Interviewer: The target is uncharacterized protein BU122 from Buchnera aphidicola subsp. Acyrthosiphon pisum: MNKNEVKTYLLKKNTFQNISITKDAIEQILFLINLNSDNIGIRLSIKKSGCAGFRYSMKLLKASELKKEKDEKEVSFFYQNILIYIYSKDIPFLEGIRIDFVKNNINKIFKFYNTKLEKFCGCGESFSIN

The starting binder is a nanobody: EVQLLESGGGLVQPGGSLRLSCAASGFTSSVVFESWVRQAPGKGPEWVSGINLTTGRTYYAASVKGRFTISRDNSKNTLYLQMNSLRAEDTAVYYCARYTEGQIRGFDDPRGQGTLVTVSS

A model of the two together, with the target as the first chain:
């Protein structure tokens, strides 16, 4: 019956609280990861935007990219079979994130919410933090 | 708590082989991913290989793909790395890491003692 229940995980140790990814989003992310055997997971990040200052960004992460050492500090964790990498500097902006995947007649898009922020931009679009 | 013990390192000639082991105490039902990370002298850590314990998918850094094989023995709660066709650039201390659901791991997280692999003619 209800296959779209939202699961909220409380991440233990260091920083992430109340992260959640809906079942529809999990399925879509895993589908995208499985399109190429080199895809190991996703990177979540915050980017400057011309819209309202920030936007969420989600990119597929290739195992070959992990070999290229970056001096930036990173953390990683598993969420329902999804390996997620984030830069340590982005953690305060990603706390409270909720990721959904919405399908309608024309659009199949990821939407990003943050319960701790006053304003959202969906689909990785910019949002304001105040 | 959970302890990871790496072993199997040593001195080997180029082209040689070694098999590394990572024994872990404790529960396996909460572990969802395991990986090997190495650190060469004077360099930062480098991710080498990983295995998803739920799906069985394996992953390799480009530098080791085709030469290294990650595997796991669930009955012994032990992770392995078979290293073939070793090269001088594979010289490093090798560490294993485990992920439980929701556990955050940093690049600077404490590791076990590791096991030293030296590839030298």
């Amino acid at each position: 019956m209800n296959k779209n229940e939202v699961k909220t995980y409380l991440l233990k140790k260091n920083t992430f609280q109340n992260i959640s990814i809906t079942k529809d989003a999990i399925e879509q992310i895993l589908f995208l990861i499985n399109l190429n055997s080199d895809n190991i997971g996703i990177r979540l990040s915050i980017k400057k935007s011309g819209c309202a200052g920030f936007r969420y960004s989600m990119k597929l992460l290739k195992a070959s990219e992990l070999k290229k050492e970056k001096d930036e500090k990173e953390v990683s964790f598993f969420y329902q079979n999804i390996l997620i990498y984030i830069y340590s500097k982005d953690i305060p902006f990603l706390e409270g994130i909720r990721i959904d995947f919405v399908k309608n007649n024309i659009n199949k898009i990821f939407k990003f919410y943050n319960t701790k922020l006053e304003k959202f931009c969906g689909c990785g679009e910019s949002f304001s933090i105040n | 708590e959970v302890q990871l013990l790496e072993s199997g390192g040593g001195l080997v000639q180029p082209g040689g082989s070694l098999r590394l082991s990572c024994a872990a105490s404790g529960f396996t039902s909460s572990v969802v991913f395991e990986s090997w990370v190495r650190q060469a002298p004077g360099k930062g850590p480098e991710w080498v290989s990983g295995i998803n314990l739920t799906t069985g998918r394996t992953y390799y850094a480009a530098s080791v793909k085709g030469r290294f094989t990650i595997s796991r023995d669930n009955s012994k709660n032990t992770l392995y790395l078979q290293m073939n066709s070793l090269r001088a650039e594979d010289t490093a201390v090798y560490y294993c890491a485990r992920y439980t659901e929701g556990q955050i791991r940093g690049f600077d997280d404490p590791r076990g003692q590791g096991t030293l692999v030296t590839v030298s003619s």

Designer: All structures and binding effects here are model predictions, so experiments might show something different.

Interviewer: Numbering each chain sequentially, the first round makes the binder swaps Leu53Ala, Thr54Gln and Arg105Val. Is binding poorer, as my colleague thinks?

Designer: No, predicted binding is comparable, so the starting design remains the parent, the one we build on. Position 53 has no steady contact either way, and Gln54 only grazes target Asn81, where threonine packed. Val105 keeps the backbone hydrogen bond to target Ser76, which needs no particular side chain.

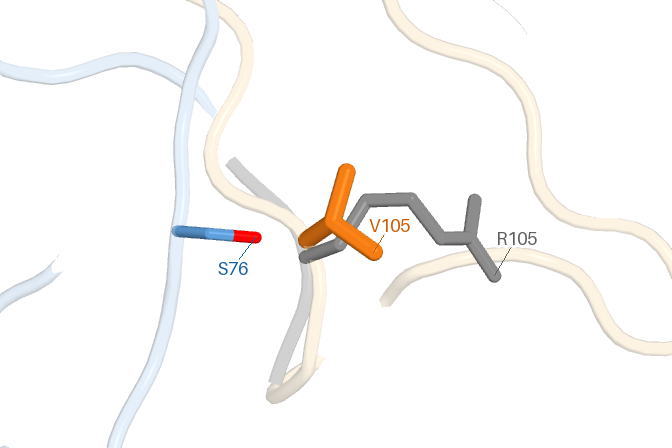
Arg105Val beside target Ser76, with the old side chain gray, the new one orange and the target blue. Throughout, dashed lines are the polar contacts of just the one model drawn; some don't hold up in repeat predictions, and the text doesn't count them.

Interviewer: Is binding preserved, improved or reduced after Glu101Leu?

Designer: Greatly reduced in the prediction, so the parent stays. Binder Glu101, in CDR3, rests against target Tyr79 and hydrogen-bonds to the backbone of Gln80. Leucine's side chain cannot make that bond, which may explain why the variant finds no reliable placement.

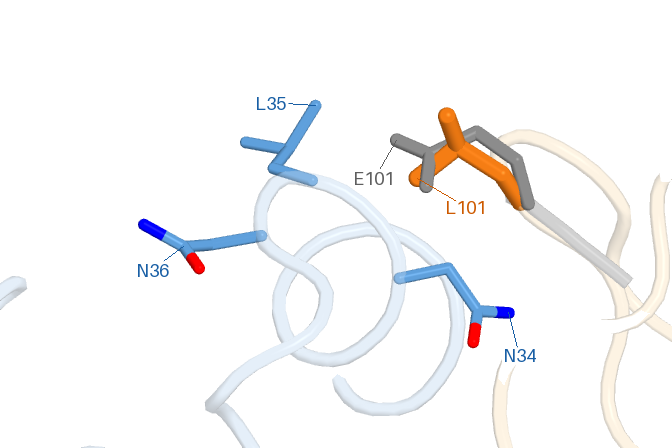
Glu101Leu, with the parent overlaid on the new pose, near target Asn34, Leu35 and Asn36.

Interviewer: Claim: Tyr99Gly with Gly102Leu makes a better binder. Agree or disagree?

Designer: Disagree; it is predicted to bind far worse, with no clear pose, and is dropped. Binder Tyr99 hydrogen-bonds to target Ser76 and lies against Phe77, Phe78 and Leu83, while binder Gly102 pairs backbones with target Phe78. Losing the ring or crowding that pairing could each be responsible.

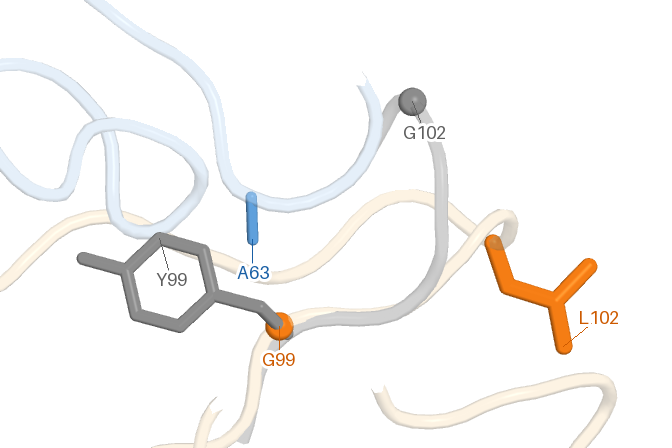
Tyr99Gly and Gly102Leu, with the parent overlaid on the new pose, near target Ala63.

Interviewer: Evaluate the effect of Phe107Val on affinity.

Designer: Predicted affinity increases slightly, and this becomes the parent. Binder Phe107 shares a backbone hydrogen bond with target Glu74, which valine only brushes, so the contacts don't explain the gain.

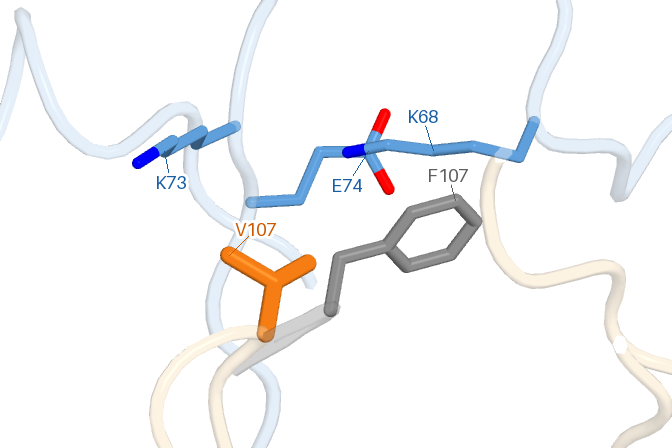
Phe107Val near target Lys68, Lys73 and Glu74.

Interviewer: With Asn52Trp, Tyr99Arg and Glu101Leu, would the complex be more or less stable?

Designer: Far less stable as modelled, with no dependable pose, so none is kept. The original side chains hydrogen-bond to target Asn81, Ser76 and Gln80, respectively. Glu101Leu is damaging alone, so the other two can't be judged.

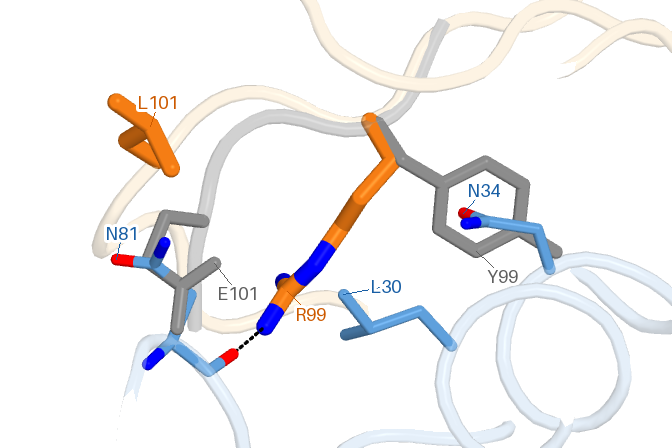
Tyr99Arg and Glu101Leu, with the parent overlaid on the new pose, near target Leu30, Asn34 and Asn81.

Interviewer: Predict what Ile104Glu, Arg105Ile and Gly106Tyr do to target engagement.

Designer: Much weaker engagement is expected, with the placement uncertain, and the parent stands. In the parent, Arg105 pairs backbones with target Ser76, Gly106 skims the surface, and Ile104 nestles among target Thr15, Phe16, Val75 and Phe77. A charge in that largely hydrophobic patch is plausibly costly, though it isn't tested alone.

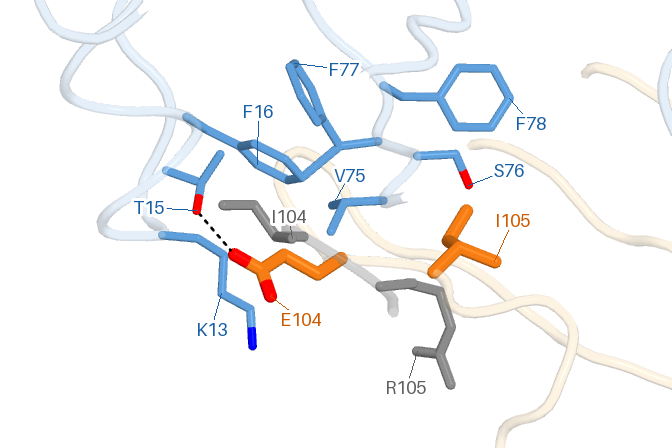
Ile104Glu and Arg105Ile near target Thr15, Phe16, Val75, Ser76 and Phe77.

Interviewer: Next are Phe33Tyr and Arg105Ile. Is my colleague right to expect poorer binding?

Designer: No, predicted binding is stronger, and both carry forward. Ile105 keeps the backbone bond and adds packing against target Ser76, Phe77 and Phe78, whose rings suit a hydrophobic neighbour. Tyr33, in CDR1, holds target Phe78 but leaves Ile40. The pose also shifts, and binder Lys65 gains a salt bridge to target Asp38. Neither swap can take sole credit.

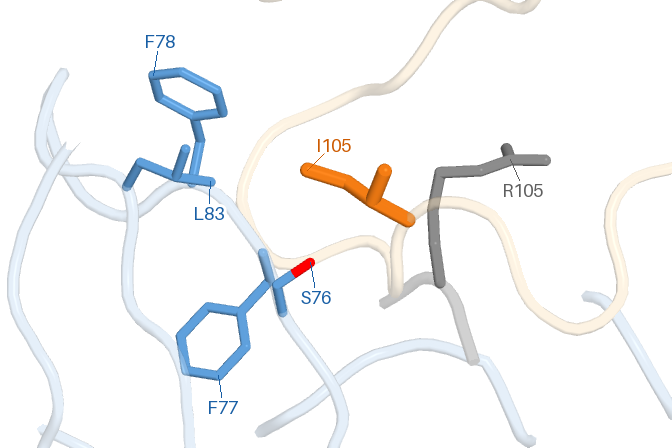
Arg105Ile near target Ser76, Phe77, Phe78 and Leu83.

Interviewer: Does Ile105Val preserve, improve or reduce binding?

Designer: It sharply reduces predicted binding, so isoleucine stays. Valine retains the backbone bond and packing at target Ser76 but, one carbon smaller, misses Phe77 and Phe78. Reaching those rings seems to be isoleucine's advantage, one that both arginine and valine lack in the first round.

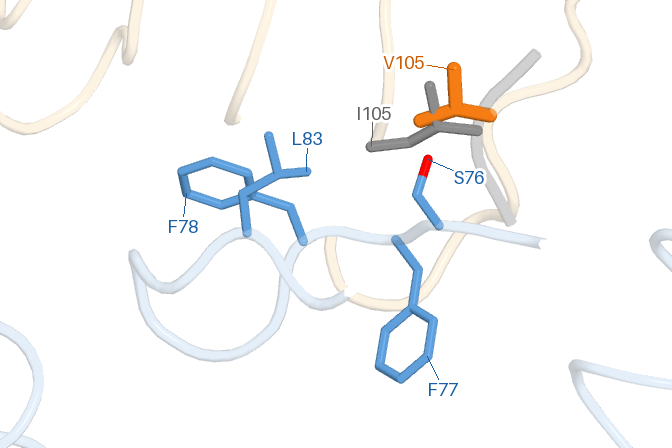
Ile105Val near target Ser76, Phe77, Phe78 and Leu83.

Interviewer: Claim: Arg57Ser with Glu101Phe beats the parent. Do you agree?

Designer: No; computed binding is far worse, without a settled pose, and both are discarded. Serine probably can't reproduce binder Arg57's hydrogen bonds to target Asn34 and the Asn39 backbone. Phenylalanine at 101, like leucine, has no polar group for the backbone of target Gln80. Either loss could matter.

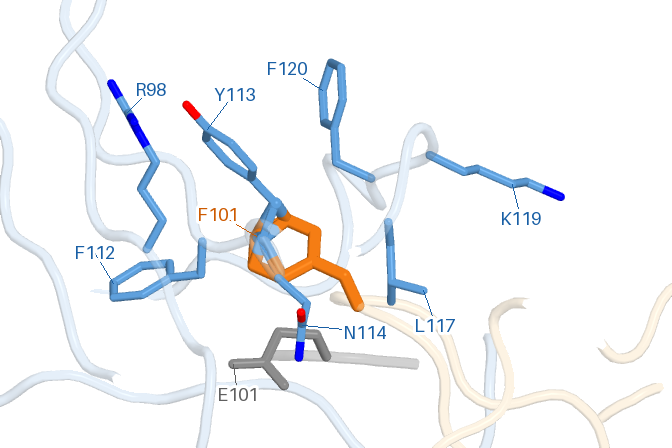
Glu101Phe, with the parent overlaid on the new pose, near target Arg98, Phe112, Tyr113 and Phe120.

Interviewer: How do Thr54Asn, Gln103Glu and Asp109Glu affect affinity?

Designer: Predicted affinity increases, giving a new parent. Where threonine simply touched target Asn81, Asn54 hydrogen-bonds to it, as two amides readily do. Position 103 stays in marginal contact, and 109 has no steady partner before or after. The new bond is a plausible cause, but the swaps arrive together.

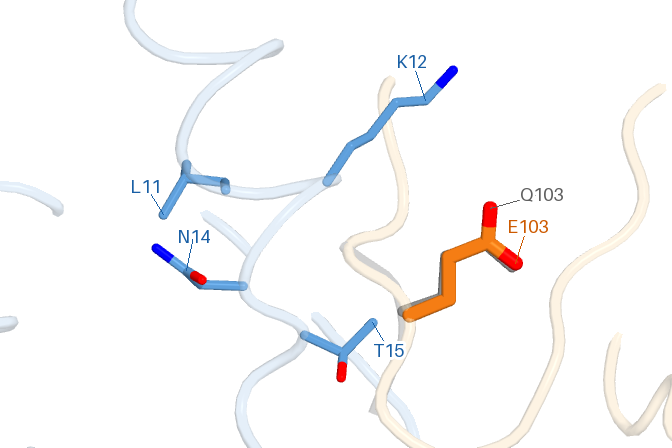
Gln103Glu near target Leu11, Lys12, Asn14 and Thr15.

Interviewer: Would Ser30Asn, Gly106Tyr and Val107Leu make the complex more or less stable?

Designer: About equally stable in the model, so the parent remains. None of these positions has a steady contact beforehand. Now Tyr106 meets target Val75 and hydrogen-bonds to the Lys13 backbone, and Leu107 leans on target Tyr85. Losses elsewhere, including the salt bridge to target Asp38, may offset those gains.

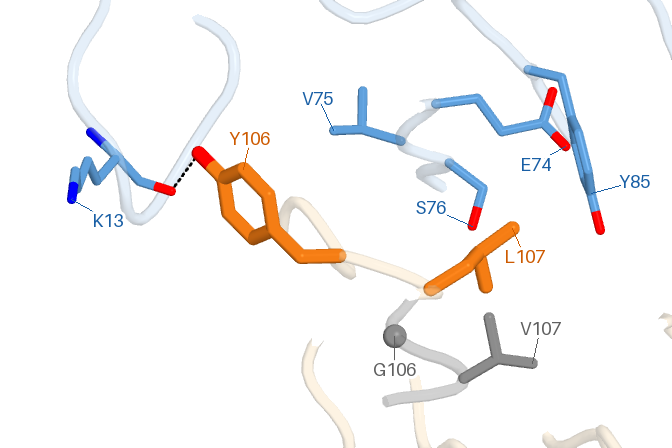
Gly106Tyr and Val107Leu near target Lys13, Val75 and Tyr85.

Interviewer: What do you predict for engagement with Ser30Asn alone?

Designer: Probably no change, by the prediction, and it isn't kept. Neither side chain at this CDR1 position holds on to the target, and contacts gained elsewhere bring no evident benefit.

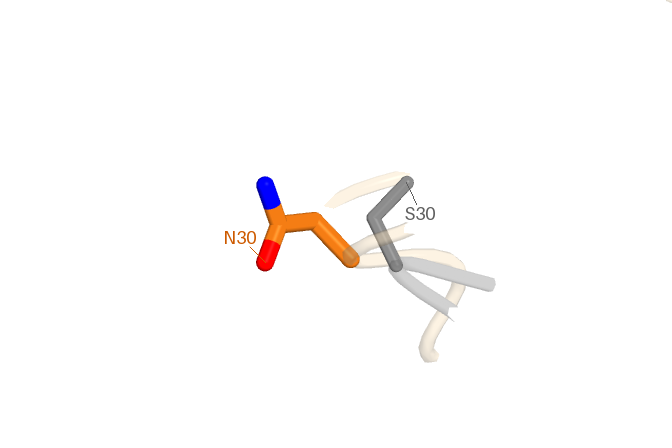
Ser30Asn, with no target residue close enough to draw.

Interviewer: For Thr55Lys with Gly102Met, my colleague expects poorer binding. Your opinion?

Designer: The prediction agrees: far poorer, with no trustworthy pose, so we keep the parent. Binder Thr55 touches target Asn81, and binder Gly102 bonds to the backbones of target Phe16 and Phe78. So close an approach may leave no room for methionine, although lysine could contribute too.

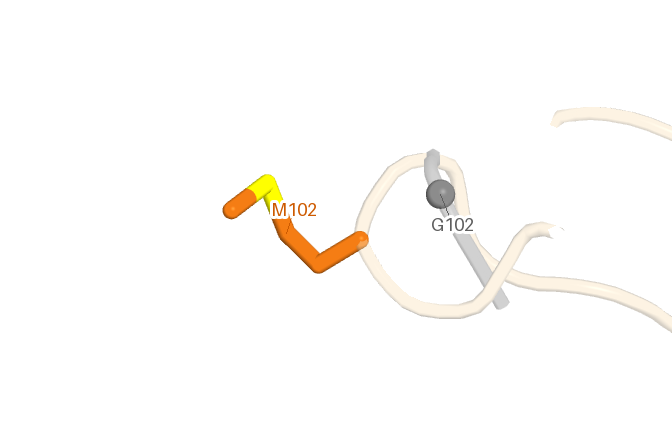
Gly102Met, with the parent overlaid on the new pose and no target residue close enough to draw.

Interviewer: After Ser29Phe and Ser30Asn, is binding preserved, improved or reduced?

Designer: Preserved, as modelled, and the parent is unchanged. Neither position steadily contacts the target before or after, so the added ring apparently has nothing to settle against.

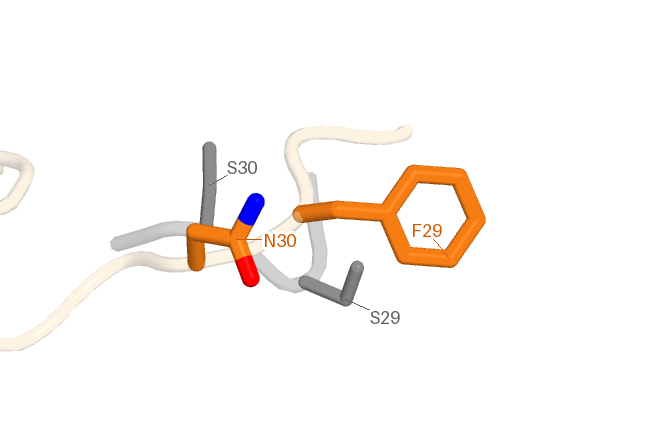
Ser29Phe and Ser30Asn, with no target residue close enough to draw.

Interviewer: Claim: Gly106Pro gives a better binder. Agree or disagree?

Designer: Disagree; predicted binding is about equal, and glycine stays. Proline grazes target Glu74 and Val75, where glycine has no lasting contact. The pose shifts and contacts are traded, with binder Val32 meeting target Phe78 as binder Tyr59 leaves it.

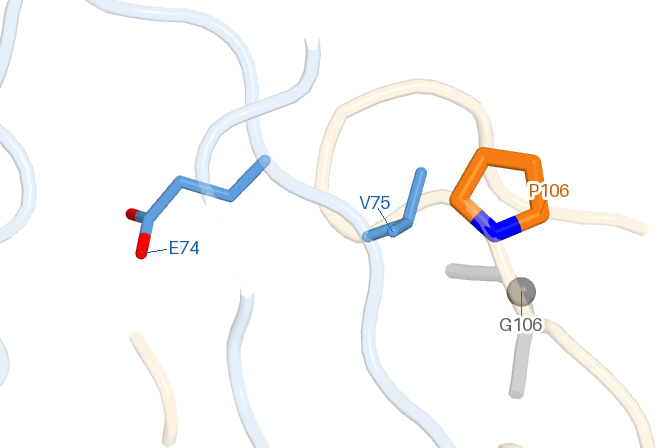
Gly106Pro near target Glu74 and Val75.

Interviewer: Evaluate Asn52Leu for its effect on affinity.

Designer: No discernible effect is predicted, so asparagine stays. Leucine exchanges a hydrogen bond to target Asn81 for packing against Asn81 and Phe78, which may roughly compensate. The bonds to target Asn34 and Asp38 also go, while binder Glu101 gains one to target Gln80.

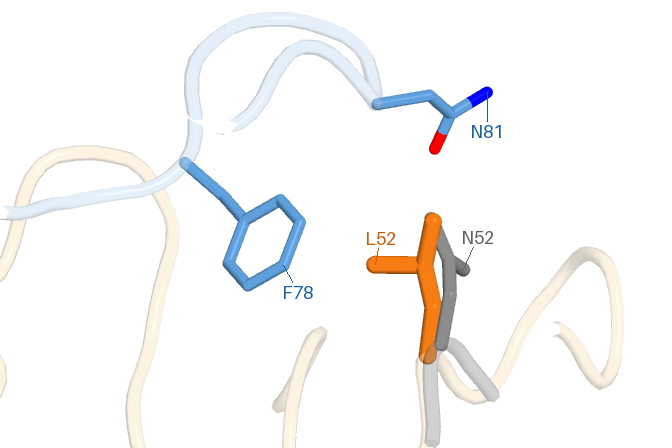
Asn52Leu near target Phe78 and Asn81.

Interviewer: With Arg57His, Gly102Met and Ile105Leu, is the complex more or less stable?

Designer: Much less stable by prediction, with no convincing pose, so the parent stands. Histidine shortens the reach toward target Asn34 and Asn39, methionine may crowd the backbone pairing with target Phe16 and Phe78, and leucine reshapes the side chain facing target Phe77 and Phe78. Their effects can't be separated.

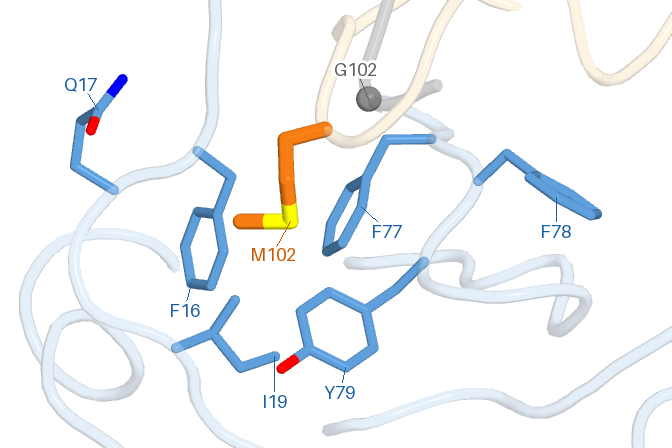
Gly102Met near target Phe16, Phe77, Phe78 and Tyr79.

Interviewer: Which design comes out best overall?

Designer: The one carrying Phe33Tyr, Thr54Asn, Gln103Glu, Arg105Ile, Phe107Val and Asp109Glu. It is predicted to bind far better than the start, with moderate confidence in its interface: EVQLLESGGGLVQPGGSLRLSCAASGFTSSVVYESWVRQAPGKGPEWVSGINLNTGRTYYAASVKGRFTISRDNSKNTLYLQMNSLRAEDTAVYYCARYTEGEIIGVDEPRGQGTLVTVSS

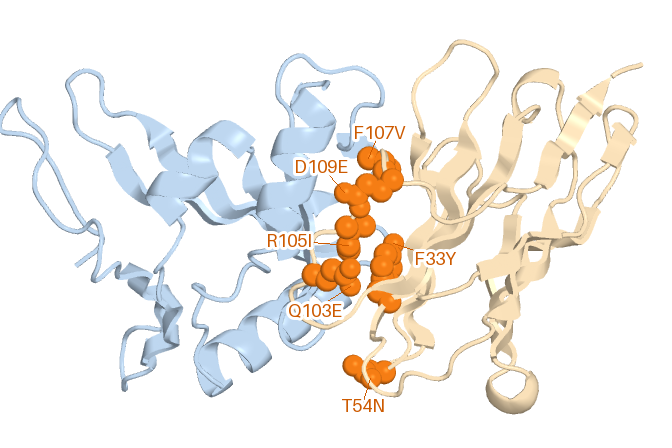
The final complex, with the target pale blue, the binder pale orange and side chains that differ from the start as orange spheres.

Interviewer: What does this target want from a binder?

Designer: The predictions favor a CDR3 that pairs backbones with target Ser76, Phe78 and Phe16 and covers the hydrophobic side chains nearby. The clearest evidence supports binder Ile105, long enough to reach target Phe77 and Phe78, and binder Glu101, able to hydrogen-bond to the target's Gln80 backbone. Combined swaps suggest keeping a tiny Gly102 and a hydrophobic Ile104 in the binder.

Around that core, the favored binder sets aromatic Tyr33 and Tyr59 against target Phe78 and offers the amide of its Asn54 to target Asn81. Binder Arg57 and Tyr99 are prudent to keep, though neither is changed alone and Tyr99 isn't among the final contacts. Valine is slightly preferred to phenylalanine at 107, while binder positions 29, 30, 52 and 106 can change without evident gain.

The predictions argue against shortening 105 or making 101 hydrophobic and, less directly, against bulk at 102 or a negative charge at 104.